# Notebook: a three-helix minibinder against UPF0125 protein CMQ33_00125

The target is UPF0125 protein CMQ33_00125, from a Gammaproteobacteria bacterium. The binder is a minibinder of 77 residues folded as three helices. Every structure and every outcome below was computed; nothing was measured at the bench, so effects on binding are predictions only.

Target sequence: MRFVVEWSSYMAEVEVACVMGGNTVIKKLSVATGTTLGKAIMLSGIEKDLPDQDISAAAKGVFGVVRDENWQLADGDRVEIYQPLKFDPREARRRRAAKQE

Starting binder sequence: SEEARARAVSLIRRLMERFREALSVPEVDPDTLKSIFDRMEEAREFMSEEDRREYERQKRELREEMREYYEELARRQ

Structure prediction before any mutation:
């Protein structure tokens, strides 16, 4: 029993996700407990799926809450990469229209 | 397995903490809340009957917190 609990304390199952123009890229990975948000993004390899994105400049978070890259992950966390629109005027207009209401 | 049950209990407790943190955001994305809820429902399948009963009680409390959040949002609009 103790060894089972201690094993769970050492490893975290996490996801790294990014939404691209209505599509979601998700990488699932196992990391050591205490692995930072930034390290998990690097280990996920998600950058290879996002060649047009400057991930280092993107806002990032966990389940909708913005966090810095040094924030330590826990089991079950989903890291989210929030894409600024590089140049998508349709998405920007939709967001402004929604906020005006 | 017993490992899966222990992990599921810990995972759901942590996901409830994340849900409450998301409710601190002024205009949370509803899909964020849904994604957390769906993850908890998946983990529920690995729980014992006793832990599932406790989960259902805690889930009811969480839904009340979410209702209060949206009522407050409605008052601000």
């Amino acid at each position: 029993m103790r060894f089972v609990v201690e094993w769970s304390s050492y490893m975290a199952e996490v996801e790294v996700a990014c939404v691209m123009g209505g599509n979601t890229v998700i990488k699932k990975l196992s990391v050591a407990t205490g692995t930072t948000l930034g390290k998990a993004i690097m280990l996920s390899g998600i950058e290879k799926d996002l060649p047009d994105q400057d991930i280092s400049a993107a806002a990032k978070g966990v389940f909708g809450v913005v966090r810095d890259e040094n924030w330590q992950l826990a089991d079950g966390d989903r890291v989210e990469i929030y894409q600024p629109l590089k140049f998508d005027p349709r998405e920007a207009r939709r967001r402004r229209a929604a906020k005006q209401e | 397995s017993e490992e899966a049950r222990a992990r599921a209990v810990s995972l759901i407790r942590r996901l409830m903490e994340r849900f409450r943190e998301a409710l601190s955001v002024p205009e949370v994305d509803p899909d964020t809340l849904k994604s957390i809820f769906d993850r908890m429902e998946e983990a529920r399948e690995f729980m014992s009957e006793e832990d599932r009963r406790e989960y259902e009680r805690q889930k009811r409390e969480l839904r009340e917190e979410m209702r209060e959040y949206y009522e407050e949002l409605a008052r601000r609009q």

The site poses a mixed chemical problem. On the target, strand residues Glu13, Glu15 and Glu80 and loop residues Asp75 and Asp77 supply negative charge. Among them sit the greasy loop residues Phe63 and Val65, with Ala74 and Gly76 nearby, while Arg67 and Arg78 add positive charge. A binder must therefore cover an aromatic ring and also satisfy charges of both signs.

The starting design met this with two helices. In helix 1, binder Arg7 and Arg18 were modelled in salt bridges with target Asp75 and Asp77, Arg14 lay against Ala74, Leu15 covered Phe63, and Glu21 paired with Arg67. Binder Val25, in the loop that follows, touched Val65. In helix 2, binder Thr32 and Ile36 rested on Phe63, Ser35 hydrogen-bonded to Arg78, and Arg39 paired with Glu15. Each trial below changed the working design, meaning the best version so far.

## Trial 1: L11V

This substitution shortened a greasy side chain in the middle of binder helix 1, and it was disfavored by the calculation. Leu11 had made only light contact with target Asp75 and Gly76. The valine variant gave no pose reliable enough to read, so its contacts could not explain the drop. Valine is smaller than leucine, and lost bulk may have contributed. The working design kept Leu11.

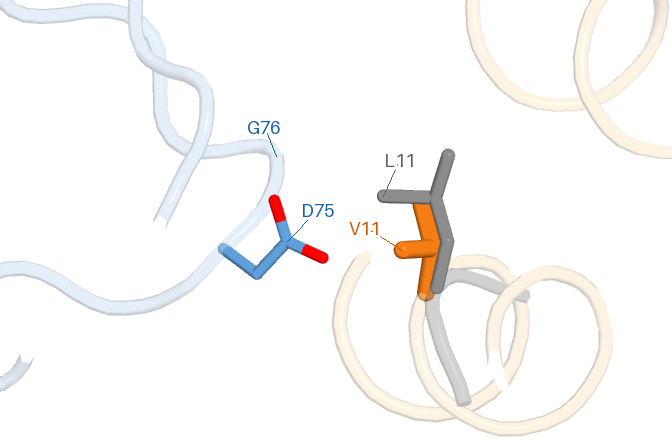
Close-up of L11V with target residues Asp75 and Gly76; the old side chain is gray, the new one orange and the target's residues blue. In every panel, a dashed line is a polar contact in that particular model; the discussion ignores those that don't recur across predictions.

## Trial 2: R18F

Here a charged residue of binder helix 1 became an aromatic one, and the variant ranked far lower than the working design. Arg18 had done two jobs, lying against target Phe63 and forming a salt bridge with target Asp77. Phenylalanine could in principle meet the ring, but it carries no charge to answer the aspartate, which is a likely reason for the loss. No trustworthy pose emerged, and Arg18 stayed.

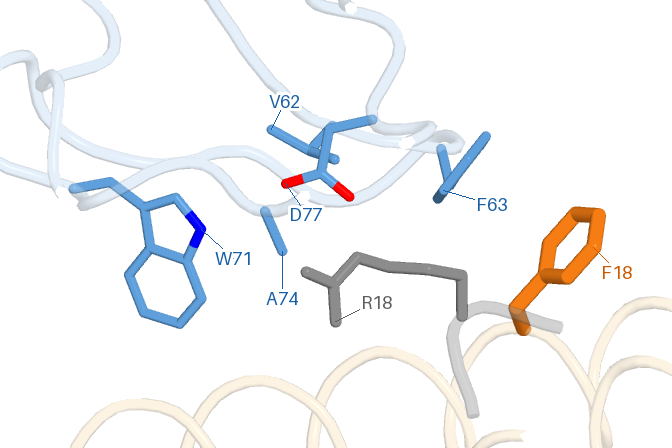
Close-up of R18F with target residues Val62, Phe63, Trp71, Ala74 and Asp77.

## Trial 3: R7K

One positive side chain replaced another near the start of binder helix 1, and the variant ranked lower. Arg7 had contacted target Glu13 and paired with target Asp75. Lysine keeps the charge, so charge alone apparently did not meet the need at this position; arginine's larger, flatter head group may matter too. The lysine's own contacts could not be read with confidence. Arg7 was retained.

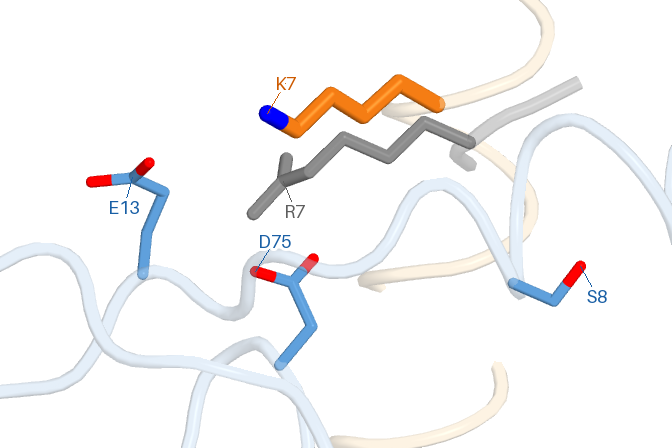
Close-up of R7K with target residues Ser8, Glu13 and Asp75.

## Trial 4: R39A

This trial cut a long charged side chain in binder helix 2 back to a methyl group, and it was predicted to be damaging. Arg39 had paired with target Glu15 and hydrogen-bonded to the backbone of target Gly76. Alanine can do neither through its side chain, and the loss of charge beside a glutamate plausibly accounts for the lower rank. The model did not settle on a dependable pose. Arg39 remained.

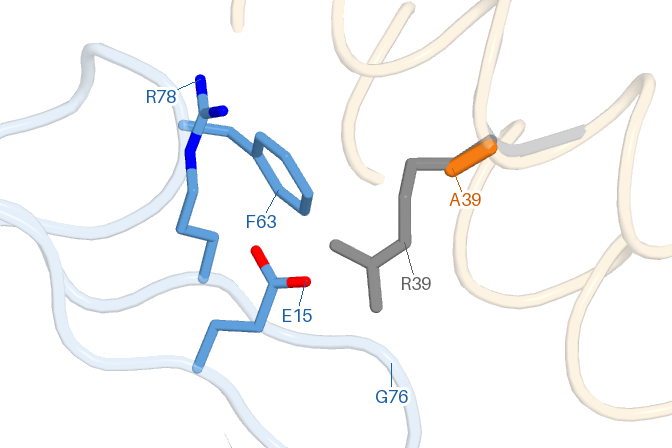
Close-up of R39A, the variant laid onto the earlier design's pose, with target residues Glu15, Phe63, Gly76 and Arg78.

## Trial 5: R14M

In binder helix 1, an arginine gave way to methionine, which is also long but uncharged. Predicted affinity was much lower. Arg14 had rested against target Ala74, a contact that methionine might seem able to replace. However, this part of the target also carries Asp75 and Asp77, so losing a positive charge nearby may have hurt, although no salt bridge from Arg14 had been modelled. The new contacts were too uncertain to interpret, and Arg14 was kept.

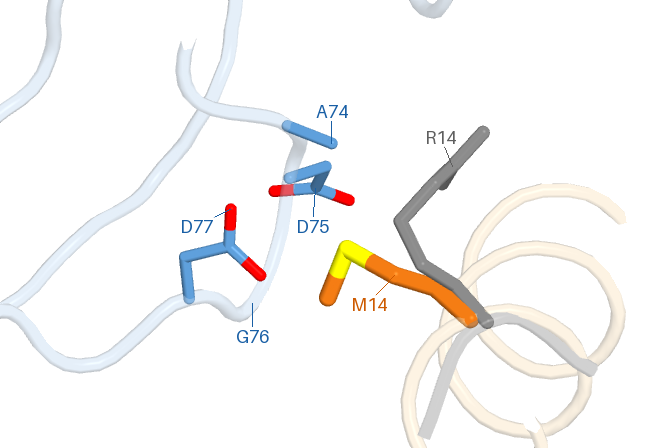
Close-up of R14M, the variant laid onto the earlier design's pose, with target residues Ala74, Asp75, Gly76 and Asp77.

## Trial 6: S35D

A small polar residue in binder helix 2 was exchanged for an acidic one, and the variant ranked far lower. Ser35 had hydrogen-bonded to target Arg78. On charge alone, aspartate ought to suit an arginine, so the size of the drop is surprising. With no well-defined pose to inspect, the contacts do not explain it. Ser35 stayed in the working design.

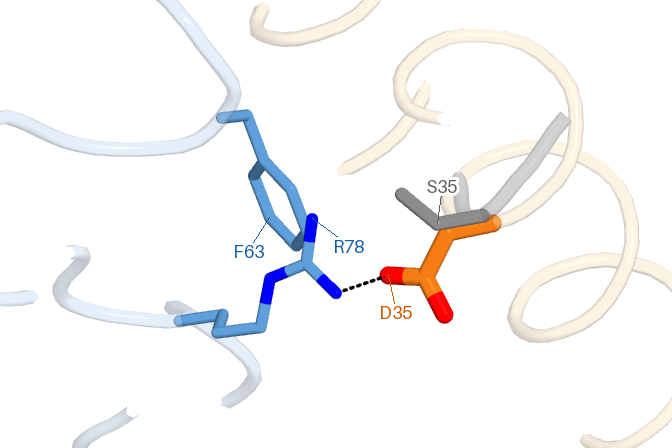
Close-up of S35D with target residues Phe63 and Arg78.

## Trial 7: D29N

This substitution removed a negative charge from the binder loop between helices 1 and 2, and it was favored by the calculation. Neither the old aspartate nor the new asparagine held a steady contact with the target, so the interface offers no direct reason for the gain. An effect within the binder is possible, but the modelled contacts cannot show one. D29N was carried forward.

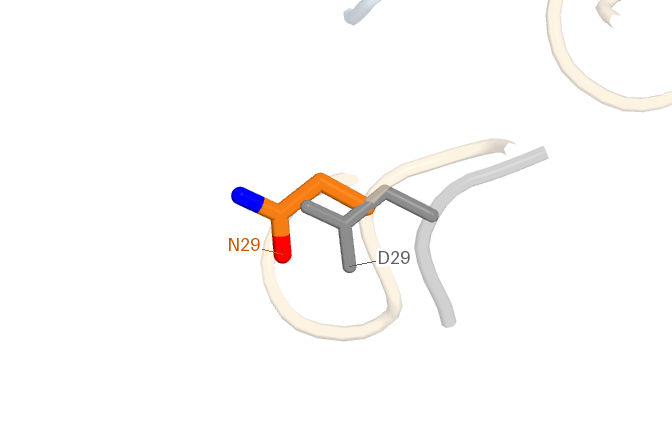
Close-up of D29N; no target residue is close enough to be drawn.

## Trial 8: R7S

The calculation returned to binder position 7, this time with a short, neutral side chain, and predicted affinity was lower. In the working design Arg7 formed a salt bridge with target Asp75; Ser7 held no steady contact at all. Elsewhere, binder Thr32 gained a hydrogen bond to target Glu80, which evidently did not make up the difference. Losing both length and charge opposite an aspartate is the likely cause. Arg7 was kept.

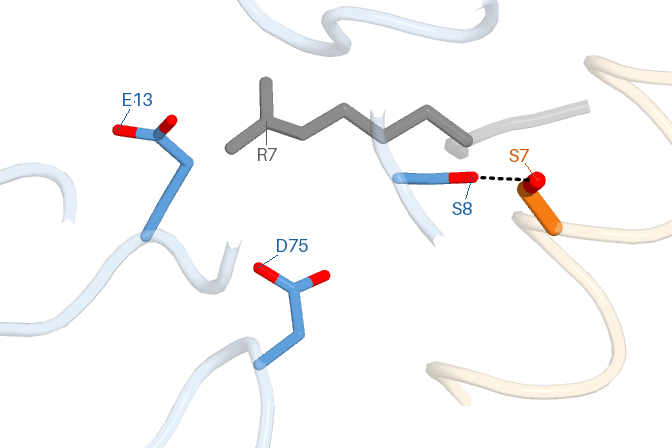
Close-up of R7S with target residues Ser8, Glu13 and Asp75.

## Trial 9: R39K

At binder position 39, in helix 2, lysine replaced arginine, and the variant ranked far higher than the working design. After D29N, Arg39 had been making only slight contact with target Glu15 and Gly76. Lys39 was modelled in a salt bridge with Glu15 while also lying against target Phe63. A positive charge with a greasy stem suits a spot where a glutamate and an aromatic ring lie close together, which probably explains the gain. R39K joined D29N in the working design.

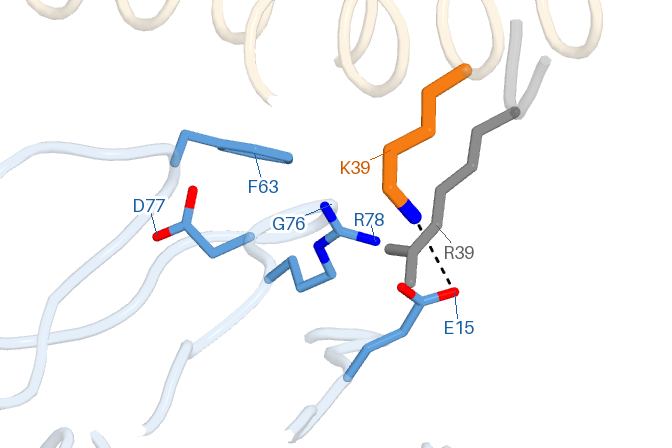
Close-up of R39K with target residues Glu15, Phe63, Gly76, Asp77 and Arg78.

## Trial 10: R7M

Methionine at binder position 7 offered length without charge, and it was disfavored. The salt bridge between Arg7 and target Asp75 disappeared, and Met7 made just a glancing contact with target Ser8. Binder Asp31 picked up a salt bridge with target Arg78, yet the variant still ranked lower. Since methionine is long, the missing charge is the simplest explanation. The working design again kept Arg7.

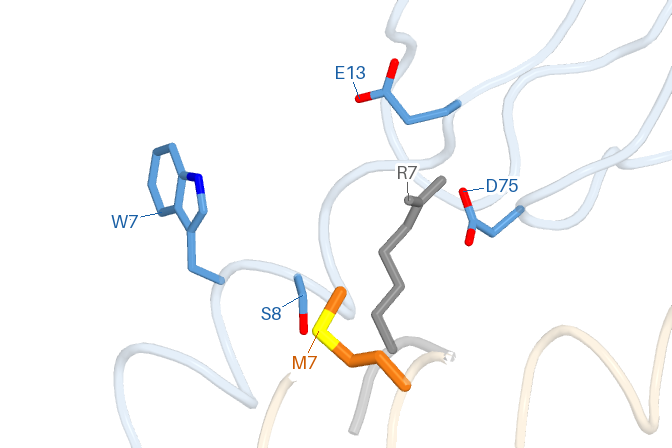
Close-up of R7M with target residues Trp7, Ser8, Glu13 and Asp75.

## Trial 11: A22S

This trial added a hydroxyl group near the end of binder helix 1, and the result was close to neutral. Ala22 had lightly touched target Phe63 and Val65. Ser22 formed a hydrogen bond to the backbone of Phe63, but the extra bond brought no clear predicted benefit. Perhaps the cost of burying a polar group offset it. The substitution was tolerated but not adopted.

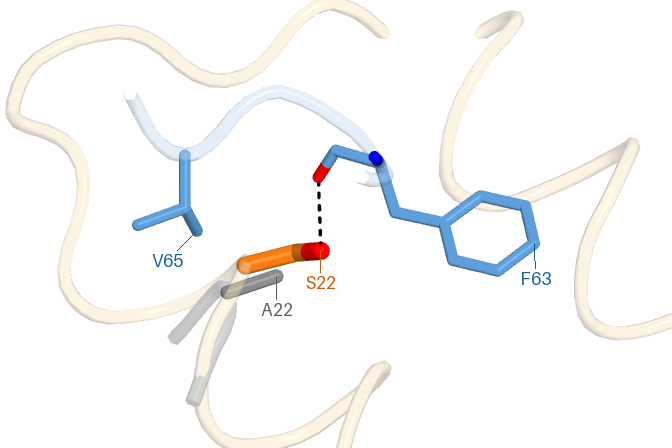
Close-up of A22S with target residues Phe63 and Val65.

## Trial 12: L11I

Isoleucine, an isomer of leucine, was placed at binder position 11 in helix 1, and the variant ranked far lower. Its contact with target Asp75 was firmer than leucine's light touch on Asp75 and Gly76, so the contacts do not account for the result. Because the two side chains match in size, bulk cannot be the whole story at this position; shape may matter, as isoleucine, like valine, branches next to the backbone. Leu11 stayed.

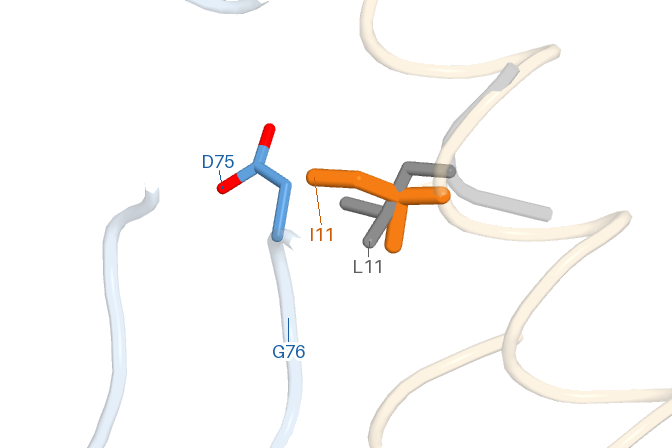
Close-up of L11I with target residues Asp75 and Gly76.

## Trial 13: T32S

In binder helix 2, threonine lost a methyl group to become serine, and the substitution was predicted to be advantageous. Thr32 had rested on target Phe63. Ser32 kept that contact and added hydrogen bonds to the backbone of target Gly64 and to target Glu80. The smaller side chain may fit more easily while still offering its hydroxyl. T32S was carried forward alongside D29N and R39K.

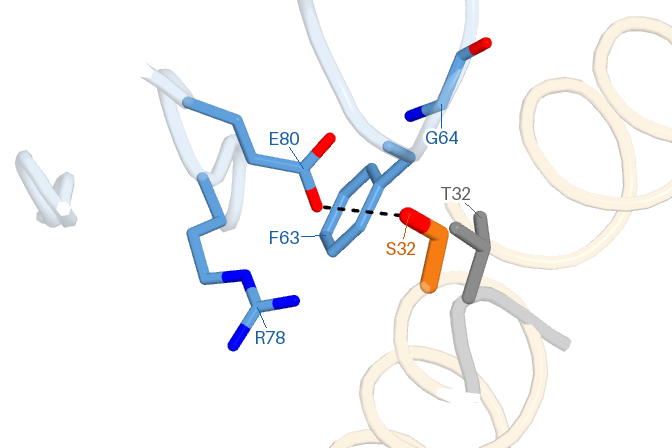
Close-up of T32S with target residues Phe63, Gly64, Arg78 and Glu80.

## Trial 14: E64R

This substitution reversed a charge on binder helix 3, and the outcome was about level with the working design. Neither Glu64 nor Arg64 held a steady contact with the target. Even a full change of charge seems to matter little at a position this far from the interface. Glu64 was left in place.

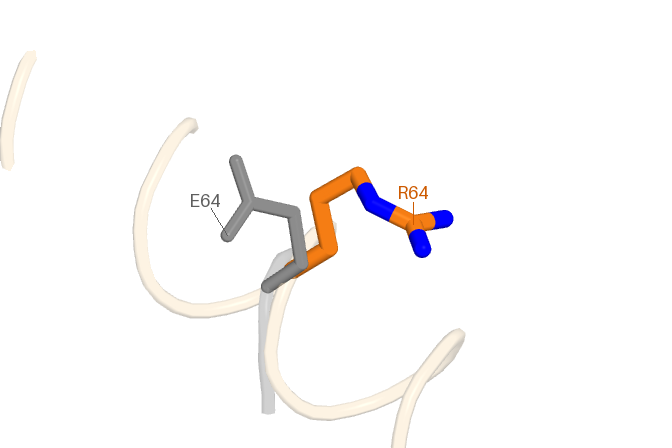
Close-up of E64R; no target residue is close enough to be drawn.

## Trial 15: R67K

Also on binder helix 3, arginine was swapped for lysine, with no meaningful shift in rank. The charge was preserved, and neither side chain had a lasting contact with the target, so a small effect is unsurprising. Binder Arg67, not to be confused with the target's own Arg67, was retained.

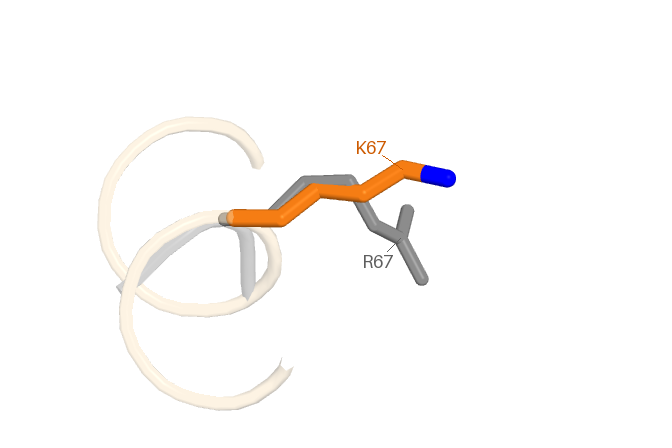
Close-up of R67K; no target residue is close enough to be drawn.

## Trial 16: S32F

A large aromatic side chain was tried at binder position 32 in helix 2, and it was predicted to be strongly damaging. Phe32 touched more of the target, reaching Phe63, Gly64, Glu80 and Tyr82. It could not, however, replace the serine's side-chain hydrogen bonds to the Gly64 backbone and to Glu80. Broader contact apparently did not repay the lost polarity and added bulk. Ser32 remained.

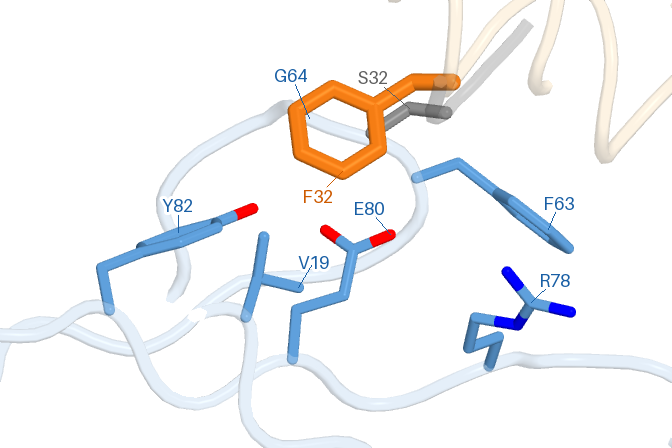
Close-up of S32F with target residues Val19, Phe63, Gly64, Arg78, Glu80 and Tyr82.

## Trial 17: S32R

Arginine at the same binder position put a long positive side chain near target Glu80, and the variant ranked far lower. Opposite charges might have suggested a good match, but no convincing pose formed in which to see one. Size is a plausible obstacle, since bulky phenylalanine was also disfavored here. Ser32 was kept.

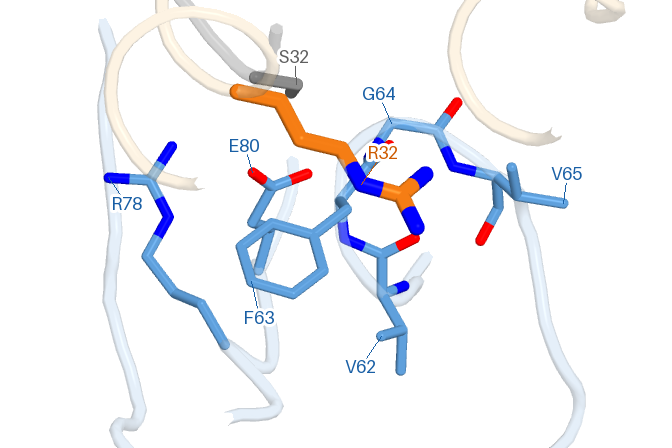
Close-up of S32R, the variant laid onto the earlier design's pose, with target residues Val62, Phe63, Gly64, Val65, Arg78 and Glu80.

## The final design

The best design overall was the working design that came out of trial 13. It carries D29N, R39K and T32S, and it ranked far higher than the starting design.

Final binder sequence: SEEARARAVSLIRRLMERFREALSVPEVNPDSLKSIFDKMEEAREFMSEEDRREYERQKRELREEMREYYEELARRQ

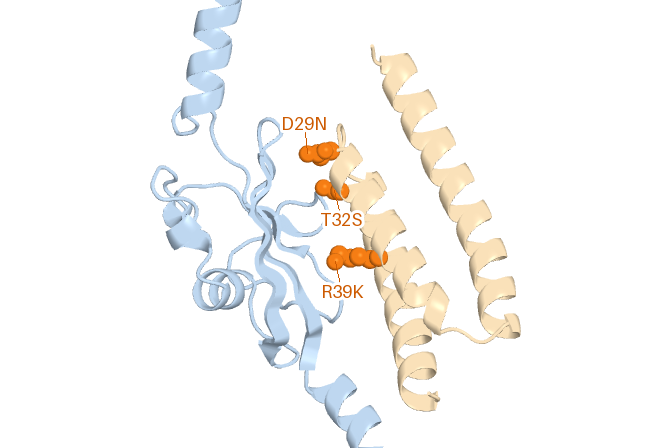
The whole final complex, with the target pale blue, the binder pale orange, and the side chains that differ from the start shown as orange spheres.

## What this target wants from a binder

The predictions favor a binder that surrounds target Phe63 with modest greasy contacts and answers the nearby acids with well-placed positive charge. In helix 1, arginine is preferred at position 7, facing Asp75: lysine, serine and methionine all ranked lower, so neither charge nor length alone was enough. Arginine is also preferred at positions 14 and 18, though each was tested against only one uncharged replacement. Leucine is favored at position 11 over valine and isoleucine, for reasons the contacts leave open.

In helix 2, position 39 calls for a long positive side chain near Glu15, with lysine favored over arginine and alanine disfavored. The lysine was tested only after D29N was in place, so that comparison belongs to that background. Position 32 favors a small polar residue: serine ranked above threonine, while phenylalanine and arginine were both strongly disfavored. At position 35, serine is preferred to aspartate, even with Arg78 close by.

Asparagine at position 29 is favored without a visible contact to explain it. Position 22 accepts alanine or serine, and positions 64 and 67 tolerated the changes tried. Leu15, Val25 and Ile36 supply greasy contacts in the final model, while Glu21 and Asp31 pair with the target's arginines; none of these was substituted, so their importance is inferred from contacts alone.

What the predictions advise against is removing positive charge opposite the target's acids, crowding position 32, and assuming that more contact or a matching charge will by itself improve binding.